The target is a bacterial protein containing a 4-oxalocrotonate tautomerase domain. Its site is mostly helical, with leucine and valine side chains lying among charged and polar ones. The binder is a 69-residue minibinder that meets the site with its second and third helices.

Target sequence: MPIVDIECVQREGESLPEGLARTLADALGEVLGSEPGRLWVRLRELPEAHYAENLSAAPRPVFVKILFGEPPTGDLLRLQMRQVCEAVARACRCPVDRVHVLVEPAASGRIAFGGELR

Starting binder: SERSKAKLRELLKDPQWAQLIVSYVRIARRFDDDPDAAIEELARELGIGDLTAAEFEQVVADHQAEQAQ

The two are predicted to dock like this:
Amino acid sequence: MPIVDIECVQREGESLPEGLARTLADALGEVLGSEPGRLWVRLRELPEAHYAENLSAAPRPVFVKILFGEPPTGDLLRLQMRQVCEAVARACRCPVDRVHVLVEPAASGRIAFGGELR
Amino acid sequence: SERSKAKLRELLKDPQWAQLIVSYVRIARRFDDDPDAAIEELARELGIGDLTAAEFEQVVADHQAEQAQ
């Protein structure tokens, strides 16, 4: 069940590669052990003009938000997030230290699929 | 050591740990420039860094073979 929002900062006039959302969904599904059709990726561009860091001109980042039904905890989550960052960096062809992941609060009891609260 | 192999076997009994470990090894073999080093790094993170990549993978392979039965 992970729902994954990914935002890539892009230079003006540049587009994300075709098929990137598919590549990310399949790679993250492998990392997170999701059954086919049980991991969703929403991929968005953020124009470079709309992105800044305080007092820094570091390479453009990729931001990731992951909503789990129930996230793992402890060392399992820590290692899983490392794998997520590596998979995203590989697909997006960016440095791994420019991939930033936020794990959202657990969705269990707060999300409905097709009208069924889960 | 046999203690480290036993610890890895115990971790693999937890489905969440098994999924992470199996995926890590598979992904390392597909994409890492030095898969042995990547696998040995995971072993260190798990507190079983005395295992070589080959030993680590053998324990994982034995687990997968048992699950396939």

All structures here are computed, as is every judgement of whether a change helps or harms binding; nothing is measured. Substitutions are always in the binder, and each design is built on the running best and compared with it.

## Design 1

Q19K+L20S+F31Q alters helix 2 of the starting binder. Q19 hydrogen-bonds to the backbone of target E30 and V31, L20 packs against target L76, L79 and Q80, and F31 rests on target R90. The design ranks worse and is dropped. Q31 still reaches R90, but K19 loses the backbone bonds and S20 trades its packing for a hydrogen bond to Q80. Either loss could be responsible.

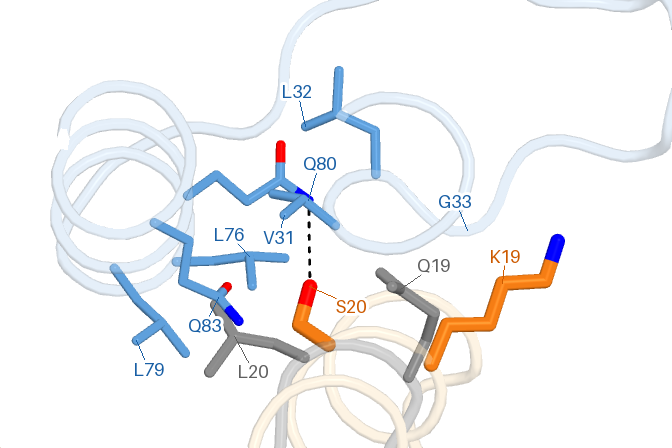
L20S and Q19K near target V31, G33, L76, L79 and Q80, with old side chains gray, new ones orange and target residues blue. In every panel, a dashed line is a polar contact in that particular model; only those that persist from model to model count as bonds in the text.

## Design 2

In L20Q+Y24H+E45I, L20 changes along with Y24, which lies against target Q83, and E45, which forms salt bridges with target R78 and R82. Predicted binding is reduced, so the starting binder stays. Q20 and H24 add hydrogen bonds, but the salt bridges go and binder W17 leaves target L79. The new bonds may not repay the cost of burying a polar amide beside leucines, though no substitution is isolated.

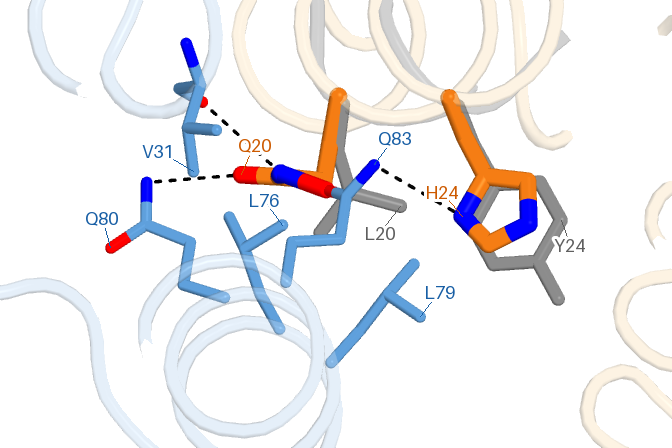
L20Q and Y24H with target V31, L76, L79, Q80 and Q83.

## Design 3

W17M+L20I+L46F replaces W17, which spans target D75, L76 and L79, its neighbor L20, and L46, which grazes L79 from helix 3. This combination ranks far lower and is discarded. M17 holds only L76, I20 shifts to target P72 and L76, and none of the new residues packs on L79. Hydrophobic character alone seems insufficient without the shape to cover this patch.

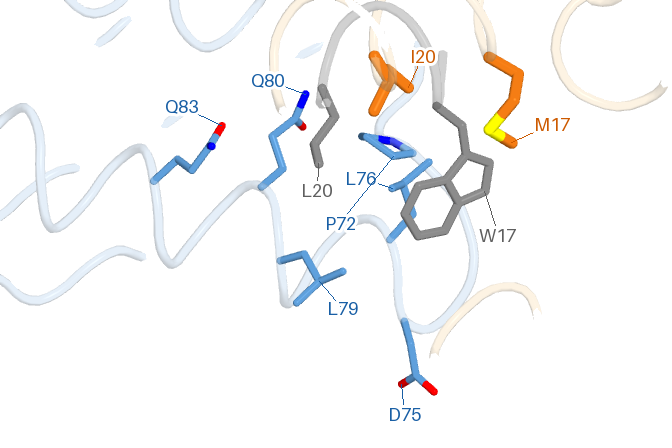
L20I and W17M with target P72, D75, L76, L79 and Q80.

## Design 4

W17E changes only the tryptophan lying across target D75, L76 and L79. Predicted binding is much weaker, and W17 stays. The complex can no longer be modelled with confidence, so there are no contacts to read. A carboxylate would plausibly be a poor partner for both the leucines and the acidic D75.

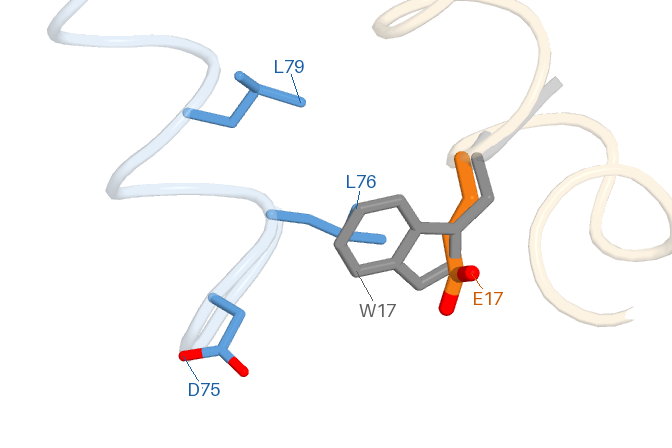
W17E with target D75, L76 and L79.

## Design 5

L42Y replaces a helix 3 leucine that leans on target L79. The ranking hardly moves, and the substitution is not kept. Y42 hydrogen-bonds to target Q83 and binder L46 takes up contact with L79, while binder S23 loses its bond to the backbone of target E30. Gains and losses may cancel.

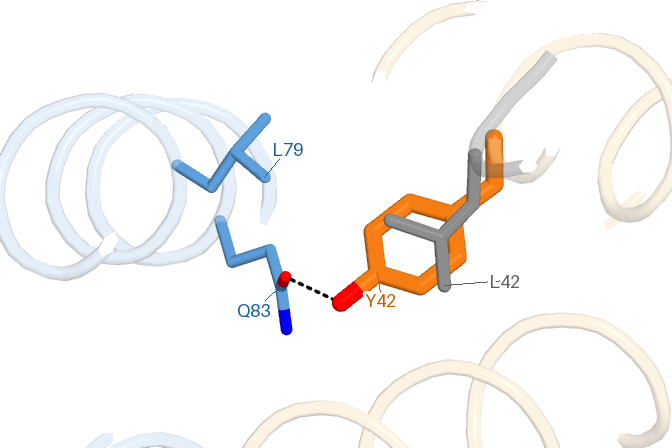
L42Y with target L79 and Q83.

## Design 6

F31D, at the end of helix 2, replaces the phenyl ring resting on target R90. The design ranks better and becomes the running best. D31 still packs on R90 and adds a hydrogen bond through its own backbone. An acid is a natural neighbor for arginine, but no salt bridge appears, so the gain may come from removing the bulky ring.

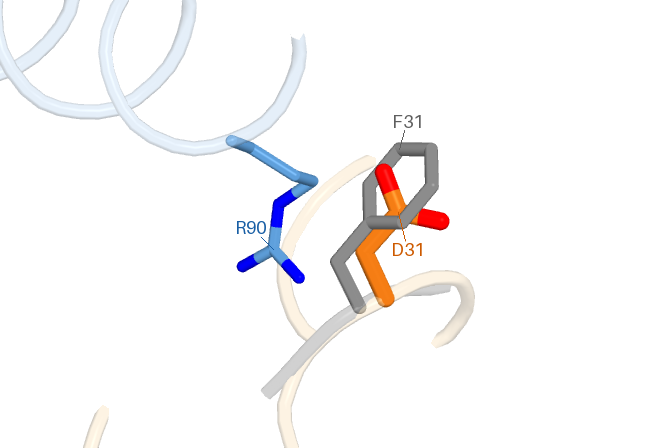
F31D with target R90.

## Design 7

D31V swaps the aspartate, which packs and hydrogen-bonds with target R90, for a small hydrophobic residue. Predicted binding is essentially unchanged, and D31 is retained. Valine keeps the packing without the hydrogen bond. Since both residues serve about equally, compact size probably matters more here than charge.

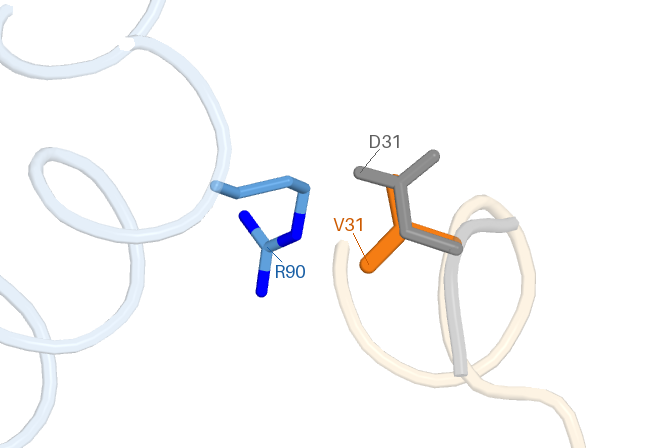
D31V with target R90.

## Design 8

W17F puts a different aromatic residue on target D75, L76 and L79, where the tryptophan sits. It ranks far worse and is set aside. F17 touches the same residues, so the contacts alone do not explain the drop. The larger indole probably covers the patch more fully, which would also fit the results with methionine and glutamate.

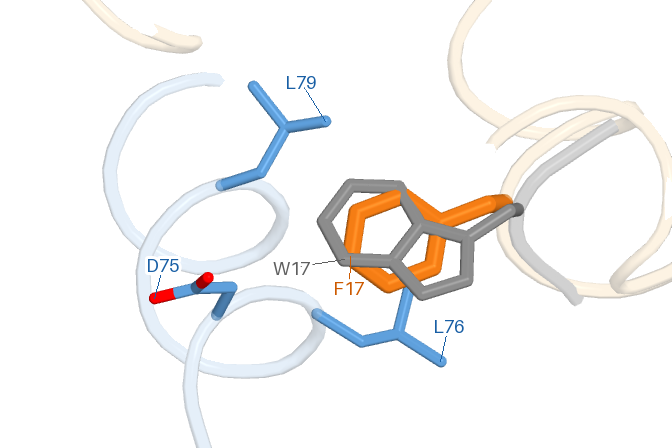
W17F with target D75, L76 and L79.

## Design 9

D31S+L42I+L46F changes the aspartate at target R90 and two leucines that now only brush target L79. Predicted binding is greatly reduced, and the running best stands. S31 loses the hydrogen bond to R90. F46 and binder Y24 move onto L79 as W17 comes off it, and Q19 loses its bonds to the target backbone. Crowding around L79 may displace helix 2, but the blame cannot be assigned to one substitution.

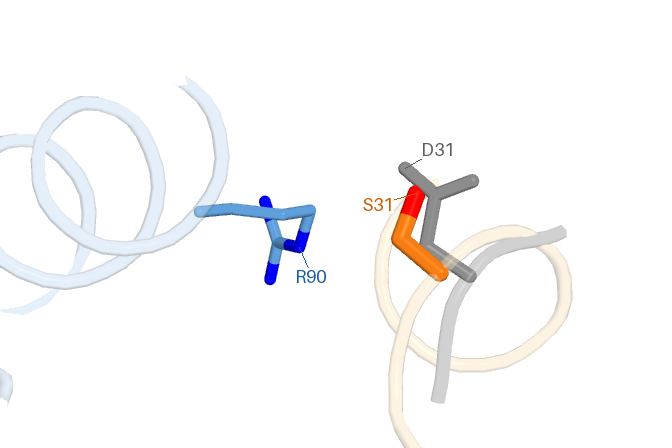
D31S with target R90.

## Design 10

E41Q neutralizes a helix 3 glutamate that forms a salt bridge with target R82. The design ranks about the same and is not adopted. Q41 makes no lasting contact with the target, suggesting that the bridge contributes little, as is common for ion pairs exposed to water.

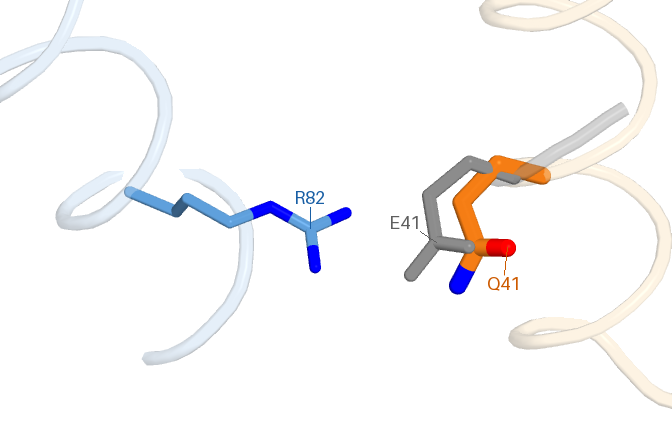
E41Q with target R82.

## Design 11

S23M lengthens a serine in the middle of helix 2 that lightly touches target E30, V31 and Q83. Predicted binding is weaker, so serine stays. M23 packs on E30, but binder R26 loses its salt bridge to that residue and D31 its hydrogen bond to target R90. The extra bulk may disturb how the helix sits.

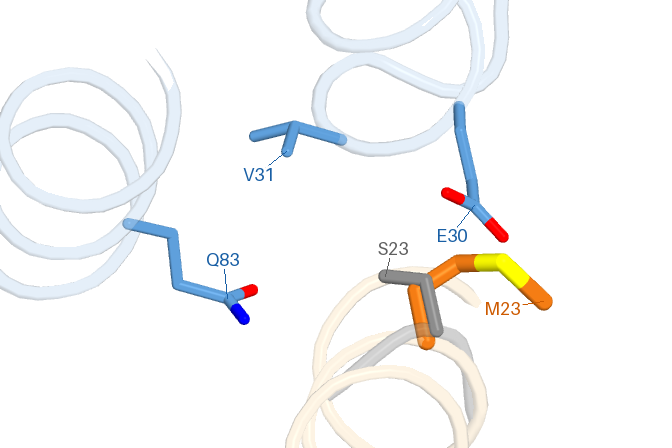
S23M with target E30, V31 and Q83.

## Design 12

R30K exchanges the binder arginine paired with target E30 for another positive residue. It ranks lower and is dropped. K30 keeps the salt bridge, but binder R26 and Q19 lose their bonds to E30. Arginine's broad guanidinium group may support this network in a way that lysine's amine does not.

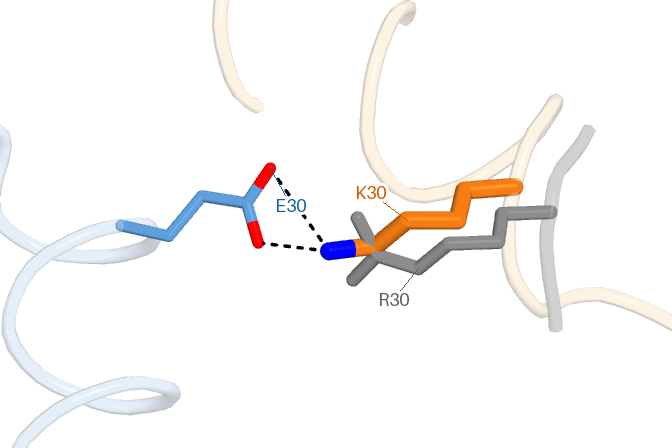
R30K with target E30.

## Design 13

Q16Y replaces a glutamine early in helix 2 that lies against target L76. The result ranks worse, leaving Q16 in place. Y16 also packs on L76 and gains no new partner, and the contacts offer no clear reason for the decline.

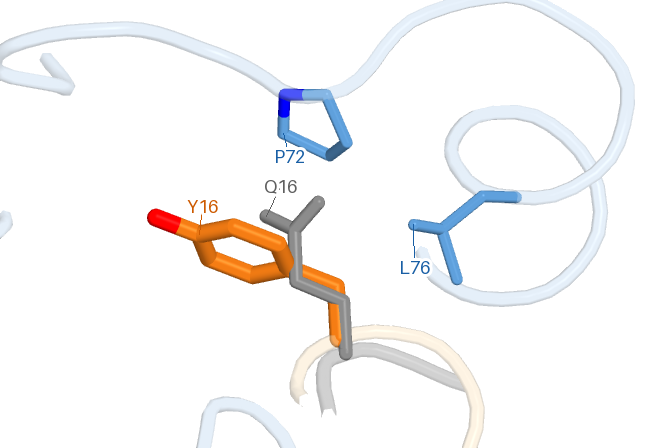
Q16Y with target P72 and L76.

## Design 14

Y24S removes the ring that packs against target Q83. Predicted binding is improved, and this becomes the running best. S24 only skims Q83, but binder L20 now packs there, binder D32 forms a salt bridge with target R90, and the backbone of binder E45 bonds to target R78. The smaller side chain probably lets the binder settle closer.

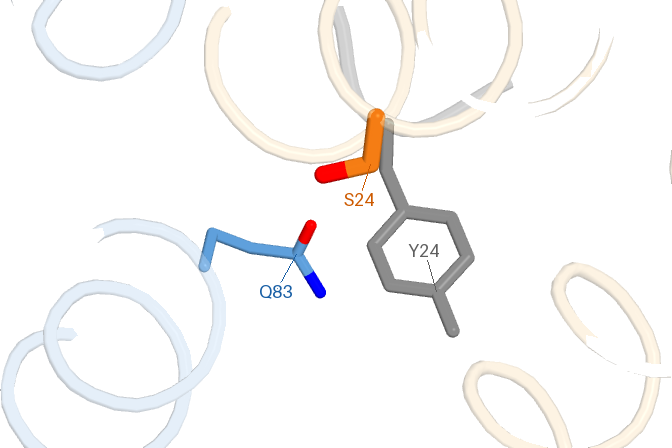
Y24S with target Q83.

## Design 15

D31E+E45Q+L46Y changes the aspartate at target R90, the glutamate bridging target R78 and R82, and a leucine now packed on target L79. The design ranks higher, and all three substitutions are carried forward. E31 packs on R90, Q45 on L79 and R82, and Y46 on L79. The salt bridges from binder positions 32 and 45 disappear, so they seem dispensable. Better packing around L79 is a possible explanation, though no single substitution can be credited.

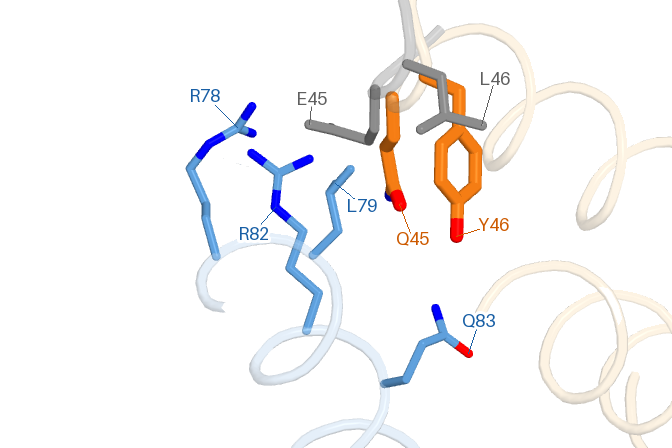
E45Q and L46Y with target R78, L79, R82 and Q83.

## Design 16

S23R places a long, positive side chain where serine now packs on target E30. Predicted binding is far weaker, and the substitution is discarded. R23 bonds to the backbone of target E30 and V31 and packs on G33, exactly the contacts that binder Q19 loses. As with methionine, a large residue here appears to compete with its neighbors.

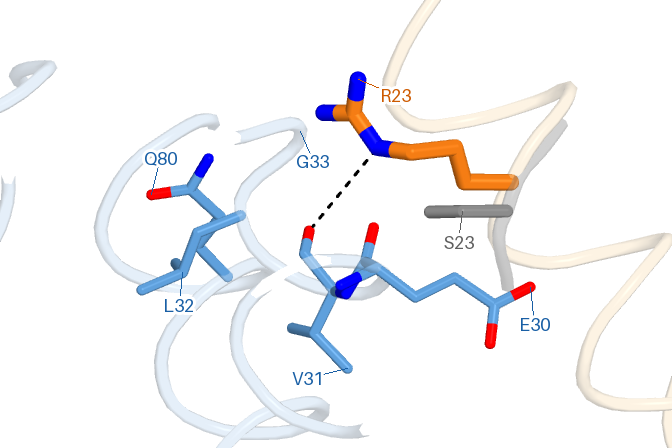
S23R with target E30, V31, L32 and G33.

## Design 17

E41D shortens a glutamate that no longer holds any stable target contact. Predicted binding stays about level, and E41 remains. D41 makes no steady contact either. Together with E41Q, this suggests a peripheral position that tolerates modest changes in length or charge.

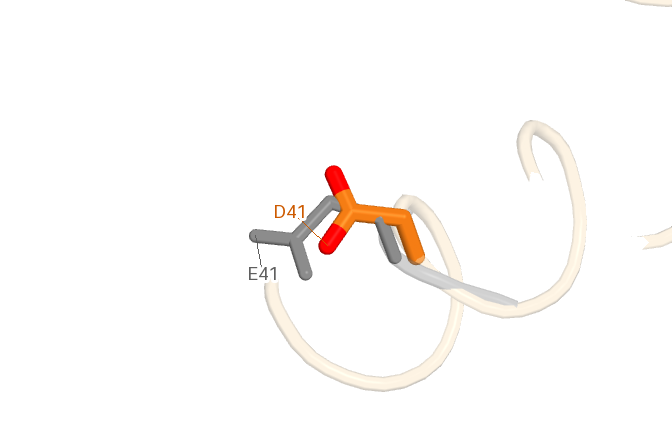
E41D, with no target residue close enough to be drawn.

## Design 18

L20Q+D32A+Y46L changes the leucine packed on target L76, L79, Q80 and Q83, a loop aspartate with no steady partner, and the tyrosine on L79. The design ranks worse and is not kept. Q20 hydrogen-bonds to Q80 and the backbone of target V31, while binder Q19 loses its bond to V31. L46 scarcely reaches L79, and W17 leaves it, as in design 2, which also carries L20Q. That repeat casts suspicion on Q20 without isolating it.

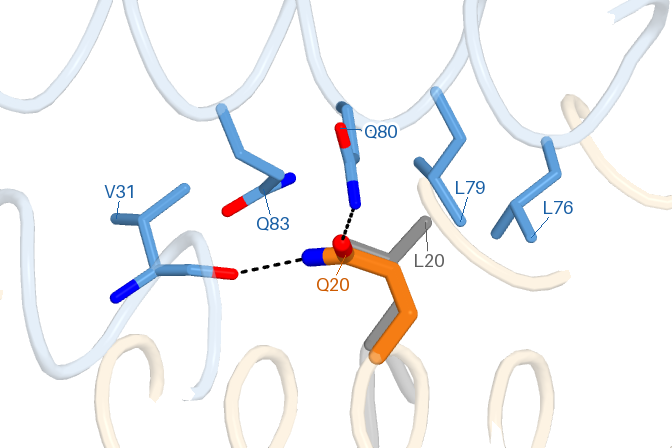
L20Q with target V31, L76, L79, Q80 and Q83.

## Design 19

Q45Y replaces the glutamine packed against target L79 and R82. It ranks lower, so Q45 stays. Y45 keeps both contacts and adds a hydrogen bond to R82, which leaves the decline unexplained; a rigid ring beside binder Y46 may be harder to accommodate.

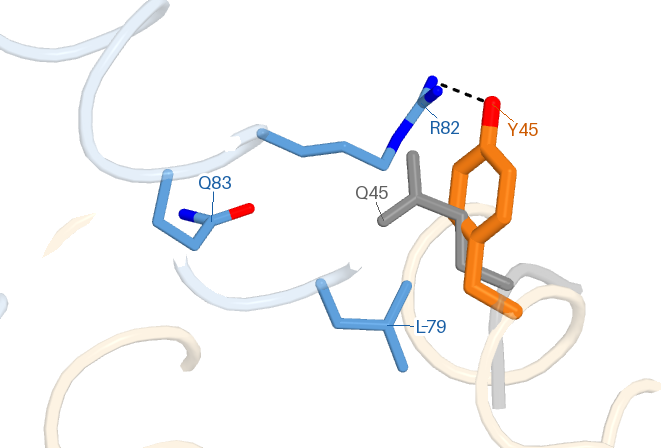
Q45Y with target L79, R82 and Q83.

## The final design

The best overall is design 15, which carries Y24S+F31E+E45Q+L46Y relative to the start. It ranks far better than the starting binder, and its interface is predicted with confidence.

Final binder: SERSKAKLRELLKDPQWAQLIVSSVRIARREDDDPDAAIEELARQYGIGDLTAAEFEQVVADHQAEQAQ

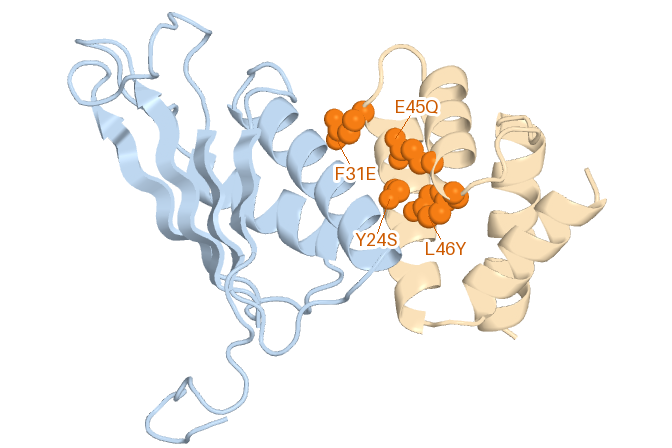
The whole final complex, with the target pale blue, the binder pale orange and side chains that differ from the start as orange spheres.

## What this target wants

The predictions favor covering target L76 and L79 with binder W17 and L20. Tryptophan has the strongest support, since even phenylalanine ranks far lower. Leucine is preferred at 20 too, although its replacements are only tested in combinations. Binder Q16, Q45 and Y46 border this patch.

Around target E30, the predictions favor binder Q19 bonded to the backbone and binder R26 and R30 paired with the carboxylate, with arginine ahead of lysine at 30. Binder positions 23 and 24 do best as small serines. Position 31, facing target R90, prefers aspartate or valine to phenylalanine and also accommodates glutamate. Position 41 is tolerant, and salt bridges to target R78 and R82 appear optional.

The changes to avoid are replacing W17, adding bulk at 23, placing tyrosine at 16, 24 or 45, and probably making 20 polar. Extra hydrogen bonds do not reliably improve predicted binding, especially when they displace a neighbor's contacts.